The target, a bacterial four helix bundle protein: MKLRNYRDLVVWQKSMVLVTNVYSTTRLLPKAEFYGLVSQIRRSAISIPDNIAEGYGRYSTNDYTRFLQIAFGSLYELQTQLEICLNLVTIQRNGW

The starting design, a 63-residue minibinder: MFDVERVERNMRSMDPEARRGVFPIALYVAALQVDGASGEDKEEVRREAEEFLRRVRKVVEEQ

This is the structural model for those sequences.
């Protein structure tokens, strides 16, 4: 029997689309100035569906909740990294 | 949730192709934040997300 239960979770599906969108958009950033930040952004994005799927596979309610908390922590980490990225794009555009 | 006024300002300084990429990211970040919100905060988070996305979409469409 093939396990497909976490793939039916809407939150997992949304997070997979987010990862794709993050990769597509960060591909447009100047590599030399943003390399480390892009790596962190992509890692944070991937962590979201990873932890949703792992939490869904757990039998313990405490473990399930813990992995979901990690996933949403990664979402807020990603938001912070994206805001930093946007600020840096504006600074480079406006010169110095 | 993102700082809407700062995001709008930063988007206007971006190349058009990169600017268009902001909306799909903002959409799914906001949607996931609503899904993760609980109790009395959820409806407020949803309203804030909807207004944020409306303004971001408008900036993309101003081209």
């Amino acid at each position: 029997m093939k396990l497909r239960n976490y793939r039916d979770l809407v939150v997992w599906q949304k997070s997979m689309v987010l990862v794709t969108n993050v990769y597509s958009t960060t591909r447009l950033l100047p590599k030399a100035e943003f390399y480390g930040l892009v790596s962190q952004i992509r890692r944070s994005a991937i962590s979201i569906p990873d932890n949703i799927a792992e939490g869904y596979g757990r039998y313990s309610t405490n473990d399930y909740t813990r992995f979901l908390q990690i996933a949403f922590g990664s979402l807020y980490e990603l938001q912070t990294q994206l805001e930093i990225c946007l600020n840096l794009v504006t600074i480079q555009r406006n010169g110095w | 949730m993102f700082d809407v006024e700062r995001v709008e300002r930063n988007m206007r300084s971006m190349d058009p192709e990169a600017r268009r990429g902001v909306f799909p990211i903002a959409l799914y970040v906001a949607a996931l934040q609503v899904d993760g919100a609980s109790g009395e905060d959820k409806e407020e988070v949803r309203r804030e997300a909807e207004e944020f996305l409306r303004r971001v979409r408008k900036v993309v469409e101003e081209q």

The site is mostly helical, with a hydrophobic stretch that includes target L18, V22, L75, L82 and L86, bordered by polar residues such as K14, Q79, N87 and T90. The binder lays its second helix along this surface, while its first helix and N-terminal loop meet the region from target Q79 to R93. All structures here are modeled rather than measured, so every effect on binding is a prediction.

The first variant combines V29I and Q33S in the binder's second helix, and scores far below the starting design, our initial baseline. V29 originally rests against target L18 and L75, while Q33 lies against target L75 and Y76 and hydrogen bonds to Q79. The variant has no reliable pose, so crowding by isoleucine and lost reach with serine are only possible explanations.

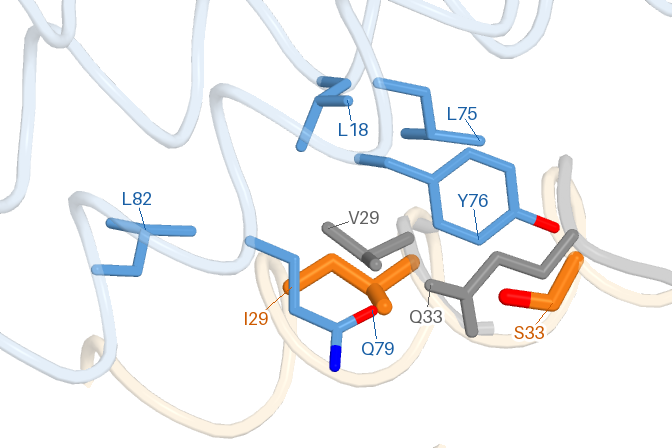
V29I and Q33S are overlaid on the earlier pose near target L18, L75, Y76 and Q79, with old side chains gray, new ones orange and target residues blue. Dashes in these pictures mark polar contacts in a single prediction; the text follows the consensus of the predictions, so the two can differ.

Pairing N10H with P24A brings a large predicted loss. In the first helix, N10 touches target L86 and hydrogen bonds to N87 and T90; in the second, P24 meets target N21. A histidine ring may fit poorly where the small amide sits, but the binder cannot be placed with confidence, and either mutation could be responsible.

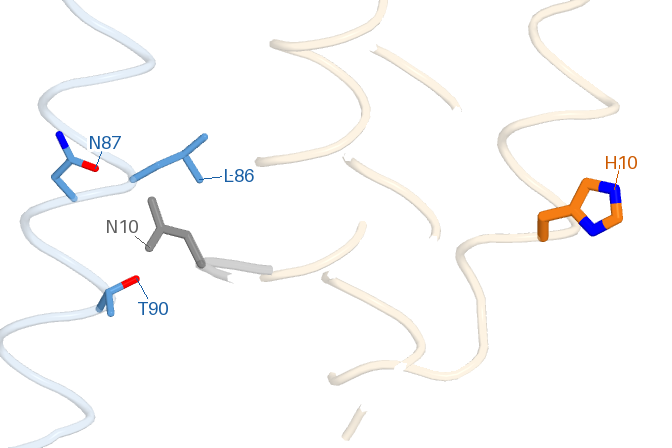
N10H is overlaid on the earlier pose beside target L86, N87 and T90.

With V22M in the binder's second helix, predicted binding is stronger. Valine only grazes target L86, whereas the longer, flexible methionine settles against it, plausibly burying more hydrophobic surface. This variant becomes the baseline.

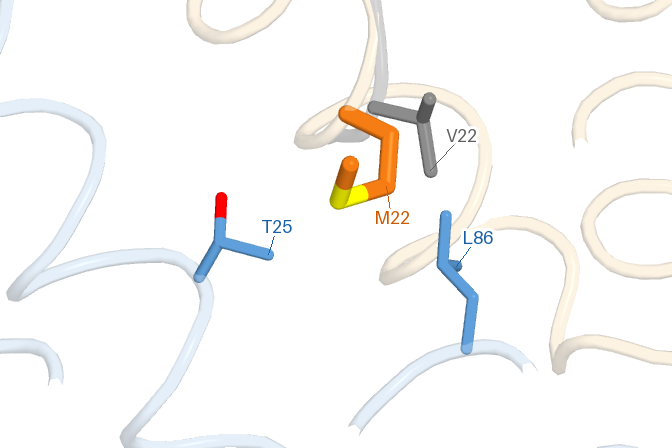
Binder V22M is shown with target T25 and L86.

I25V, also in the second helix, scores far below the new baseline. Isoleucine nestles among target N21, V22 and T25. Valine is just one carbon smaller, yet no dependable pose emerges, suggesting that this spot needs to be filled closely.

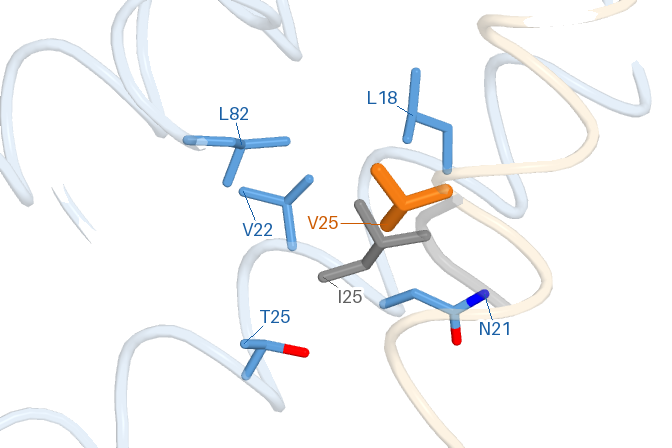
I25V is shown among target L18, N21, V22, T25 and L82.

Together, S13H and A31S give a predicted gain. In the first helix, S13 has a hydrogen bond to target T90 and a backbone hydrogen bond with R93; histidine trades these for packing against T90. In the second helix, S31 keeps alanine's contact with target K14 and adds a hydrogen bond, as suits a hydroxyl beside lysine. Elsewhere, binder F2 gains a backbone hydrogen bond to target Q79 and binder D35 gains contact with target V11, while M22 loses its packing against target L86. Neither mutation can be credited alone, and both join V22M in the baseline.

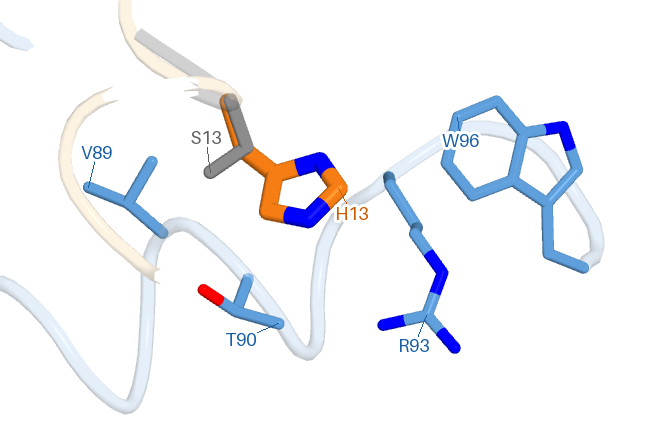
S13H is shown near target V89, T90, R93 and W96.

N10Q makes predicted binding much weaker. Glutamine offers the same amide one carbon farther out, but keeps none of asparagine's contacts with target L86, N87 and T90. The binder shifts, and its F2 loses the bond to target Q79 and the packing against L82 and E83. Side-chain length appears to matter here.

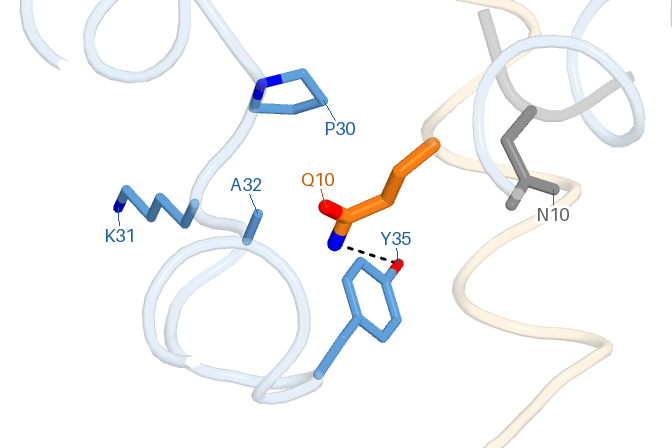
N10Q is shown near target P30, K31, A32 and Y35, with the old binder overlaid on the new pose.

Combining E8S with N10Q produces a predicted loss. First-helix position 8 has no stable target contact before or after. The binder moves, and Q10 ends up skimming target P30 and E33 instead of meeting asparagine's partners. The contacts do not reveal why the loss is milder than with N10Q alone.

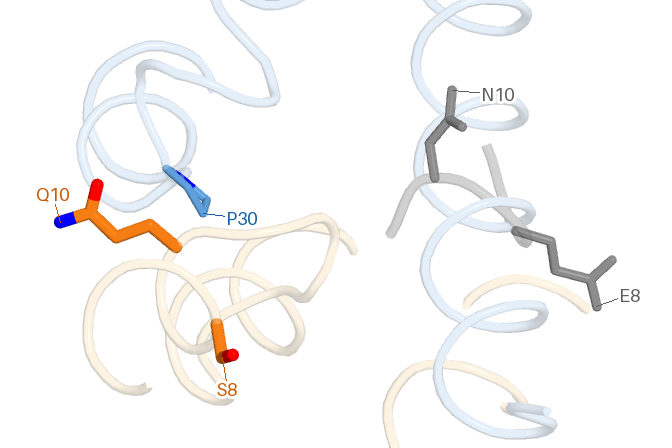
E8S and N10Q are shown with target P30, with the old binder overlaid on the new pose.

I25V returns on the current baseline and gives a large predicted loss. Valine still meets target N21 and V22, but exchanges T25 for L82. The pose shifts, breaking the backbone hydrogen bonds from binder M1 and F2 to target Q79. Isoleucine's extra carbon may help seat the whole helix.

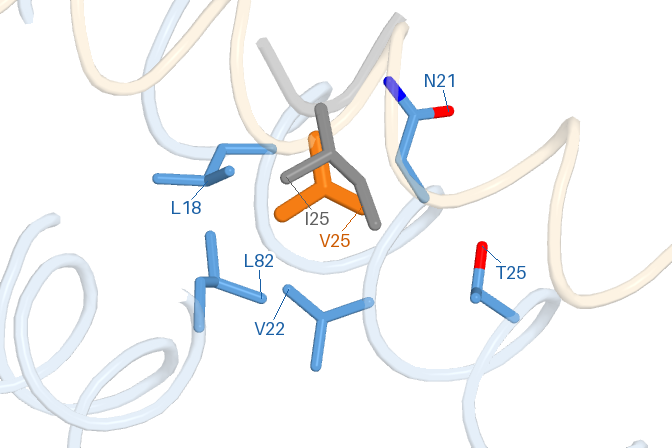
I25V is shown with target N21, V22, T25 and L82.

The variant carrying N10Q and Q33S scores far below the baseline. Q10 retains target L86 and the bond to N87, but misses T90. S33 only brushes target L75, Y76 and Q79, without glutamine's hydrogen bond, and the binder's N-terminal loop also loses its bonds to Q79. Both mutations could contribute.

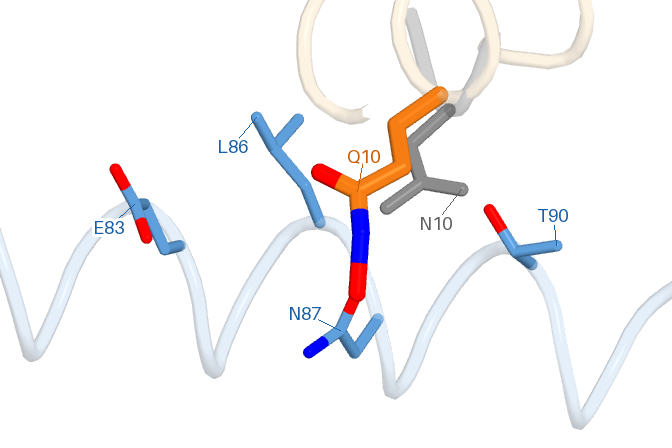
N10Q is shown beside target E83, L86, N87 and T90.

Q33S alone leaves predicted binding much weaker. Serine is polar but apparently too short to lie along target L75 and Y76 or bond to Q79. The binder shifts, and its M1 and F2 lose their bonds to target Q79. This mutation is therefore costly even without a partner.

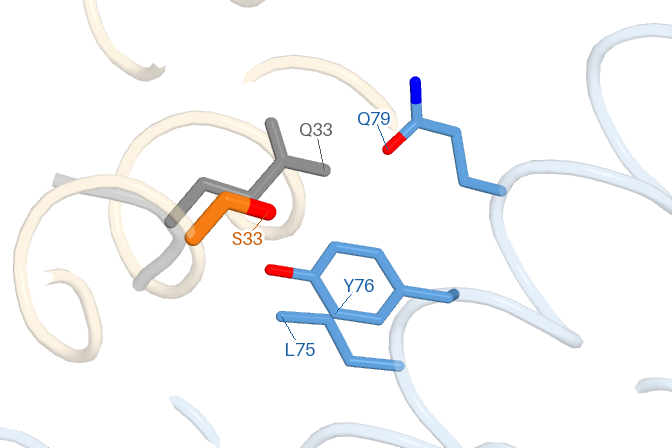
Q33S is shown with target L75, Y76 and Q79.

D3R in the N-terminal loop and R6Y in the first helix together score below the baseline. D3 has a backbone hydrogen bond with target E83, and R6 lightly touches target N87; neither replacement holds a lasting contact. The pose changes and the loop loses its bonds to target Q79. Since arginine has the same backbone groups as aspartate, altered loop placement is a plausible cause.

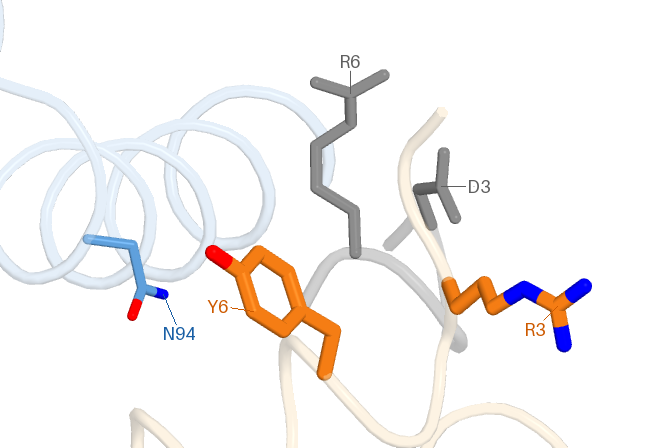
D3R and R6Y are shown with target N94, with the old binder overlaid on the new pose.

Predicted binding is weaker when N10Q is paired with H13T. Q10 keeps target L86 and N87 but loses the hydrogen bond to T90, and the smaller T13 hardly reaches that same target residue. Both mutations thus loosen contact with T90, which may explain the result, along with lost backbone bonds from binder F2 and D3.

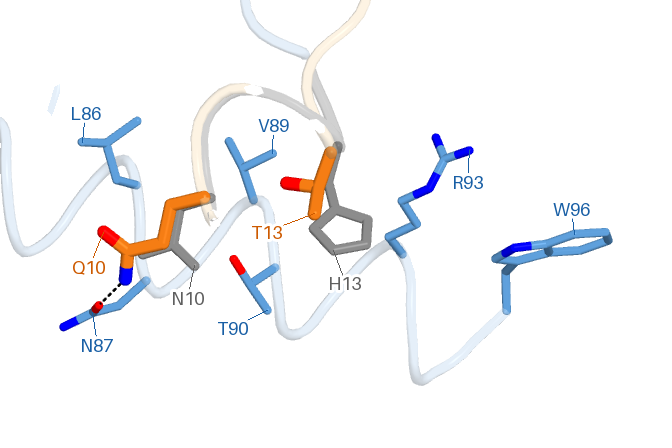
N10Q and H13T are shown near target L86, N87, T90 and R93.

N10D gives a large predicted loss. Aspartate is about the size of asparagine, but its side chain is negative and cannot donate a hydrogen bond. Contacts with target L86, N87 and T90 vanish, and the shifted pose puts D10 beside the likewise negative target E33. Matching the size seems insufficient without the neutral amide.

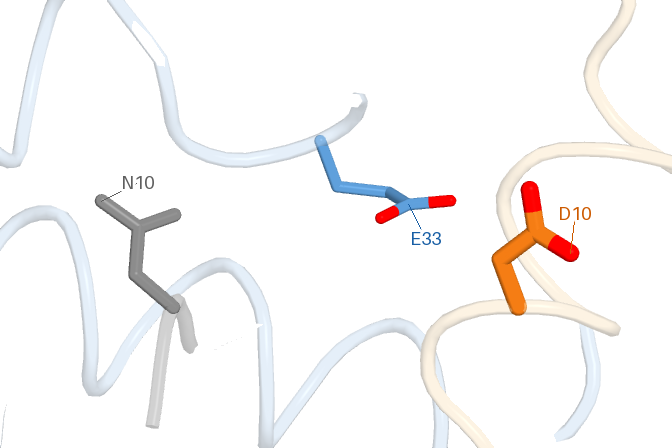
N10D is shown beside target E33, with the old binder overlaid on the new pose.

A18R, early in the second helix, scores far below the baseline. Alanine's methyl group sits against target L28. A long, charged arginine may be hard to accommodate beside that leucine, though there is no trustworthy pose to confirm it.

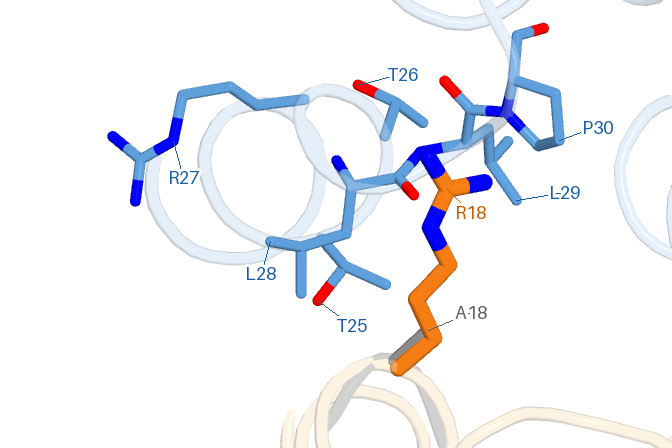
A18R is overlaid on the earlier pose near target T25 through P30.

V4P in the first helix and V45A in the third bring a predicted loss. Neither position engages the target consistently before or after, so contacts do not explain it. Proline's backbone constraint or alanine's smaller volume might disturb the binder's own fold.

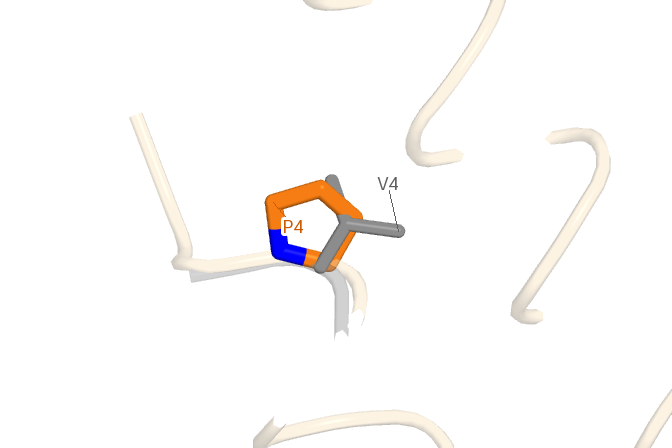
V4P is shown with no target residue close enough to draw.

With I25T and S31Y, predicted binding is much weaker. Binder T25 hydrogen bonds to target T25 and the backbone of N21, and touches L82, but gives up isoleucine's contact with target V22. Y31 loses serine's bond to target K14 and scarcely contacts it. The new polar bonds apparently do not repay what is lost, although the mutations' effects cannot be separated.

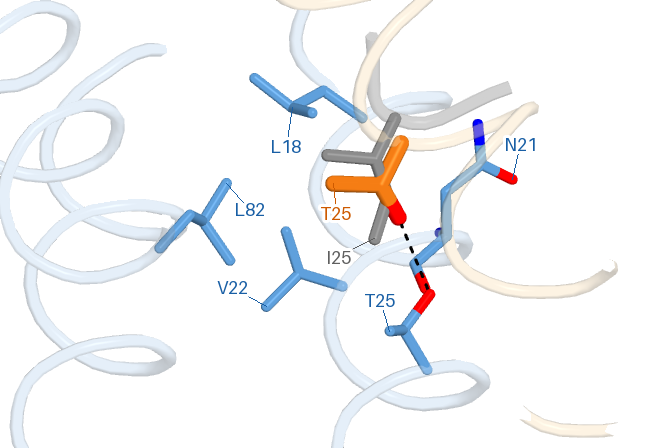
I25T is shown among target L18, N21, V22, T25 and L82.

The best design carries S13H, V22M and A31S, and scores far above the start in predicted binding: MFDVERVERNMRHMDPEARRGMFPIALYVASLQVDGASGEDKEEVRREAEEFLRRVRKVVEEQ

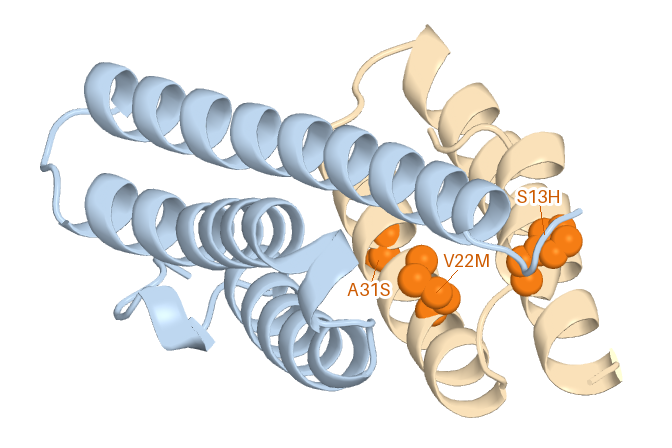
The final complex is shown with the target pale blue, the binder pale orange and side chains that differ from the start as orange spheres.

The predictions favor a binder whose second helix fits closely against the target, with I25 filling the space by target N21, V22 and T25. Binder Y28, V29 and L32 extend that hydrophobic face, and D35 forms a salt bridge with target K14, though none of these is tested alone. Polar positions need suitable reach: a short, neutral asparagine at 10 for target N87 and T90, and a longer glutamine at 33 for target L75, Y76 and Q79.

Methionine is favored over valine at binder position 22, although its packing against target L86 does not persist in the final model. Histidine at 13 and serine at 31 are favored as a pair. The predictions argue against shortening binder I25 or Q33, lengthening N10 or making it acidic, placing arginine at 18, and making changes that pull the N-terminal backbone away from target Q79 and E83.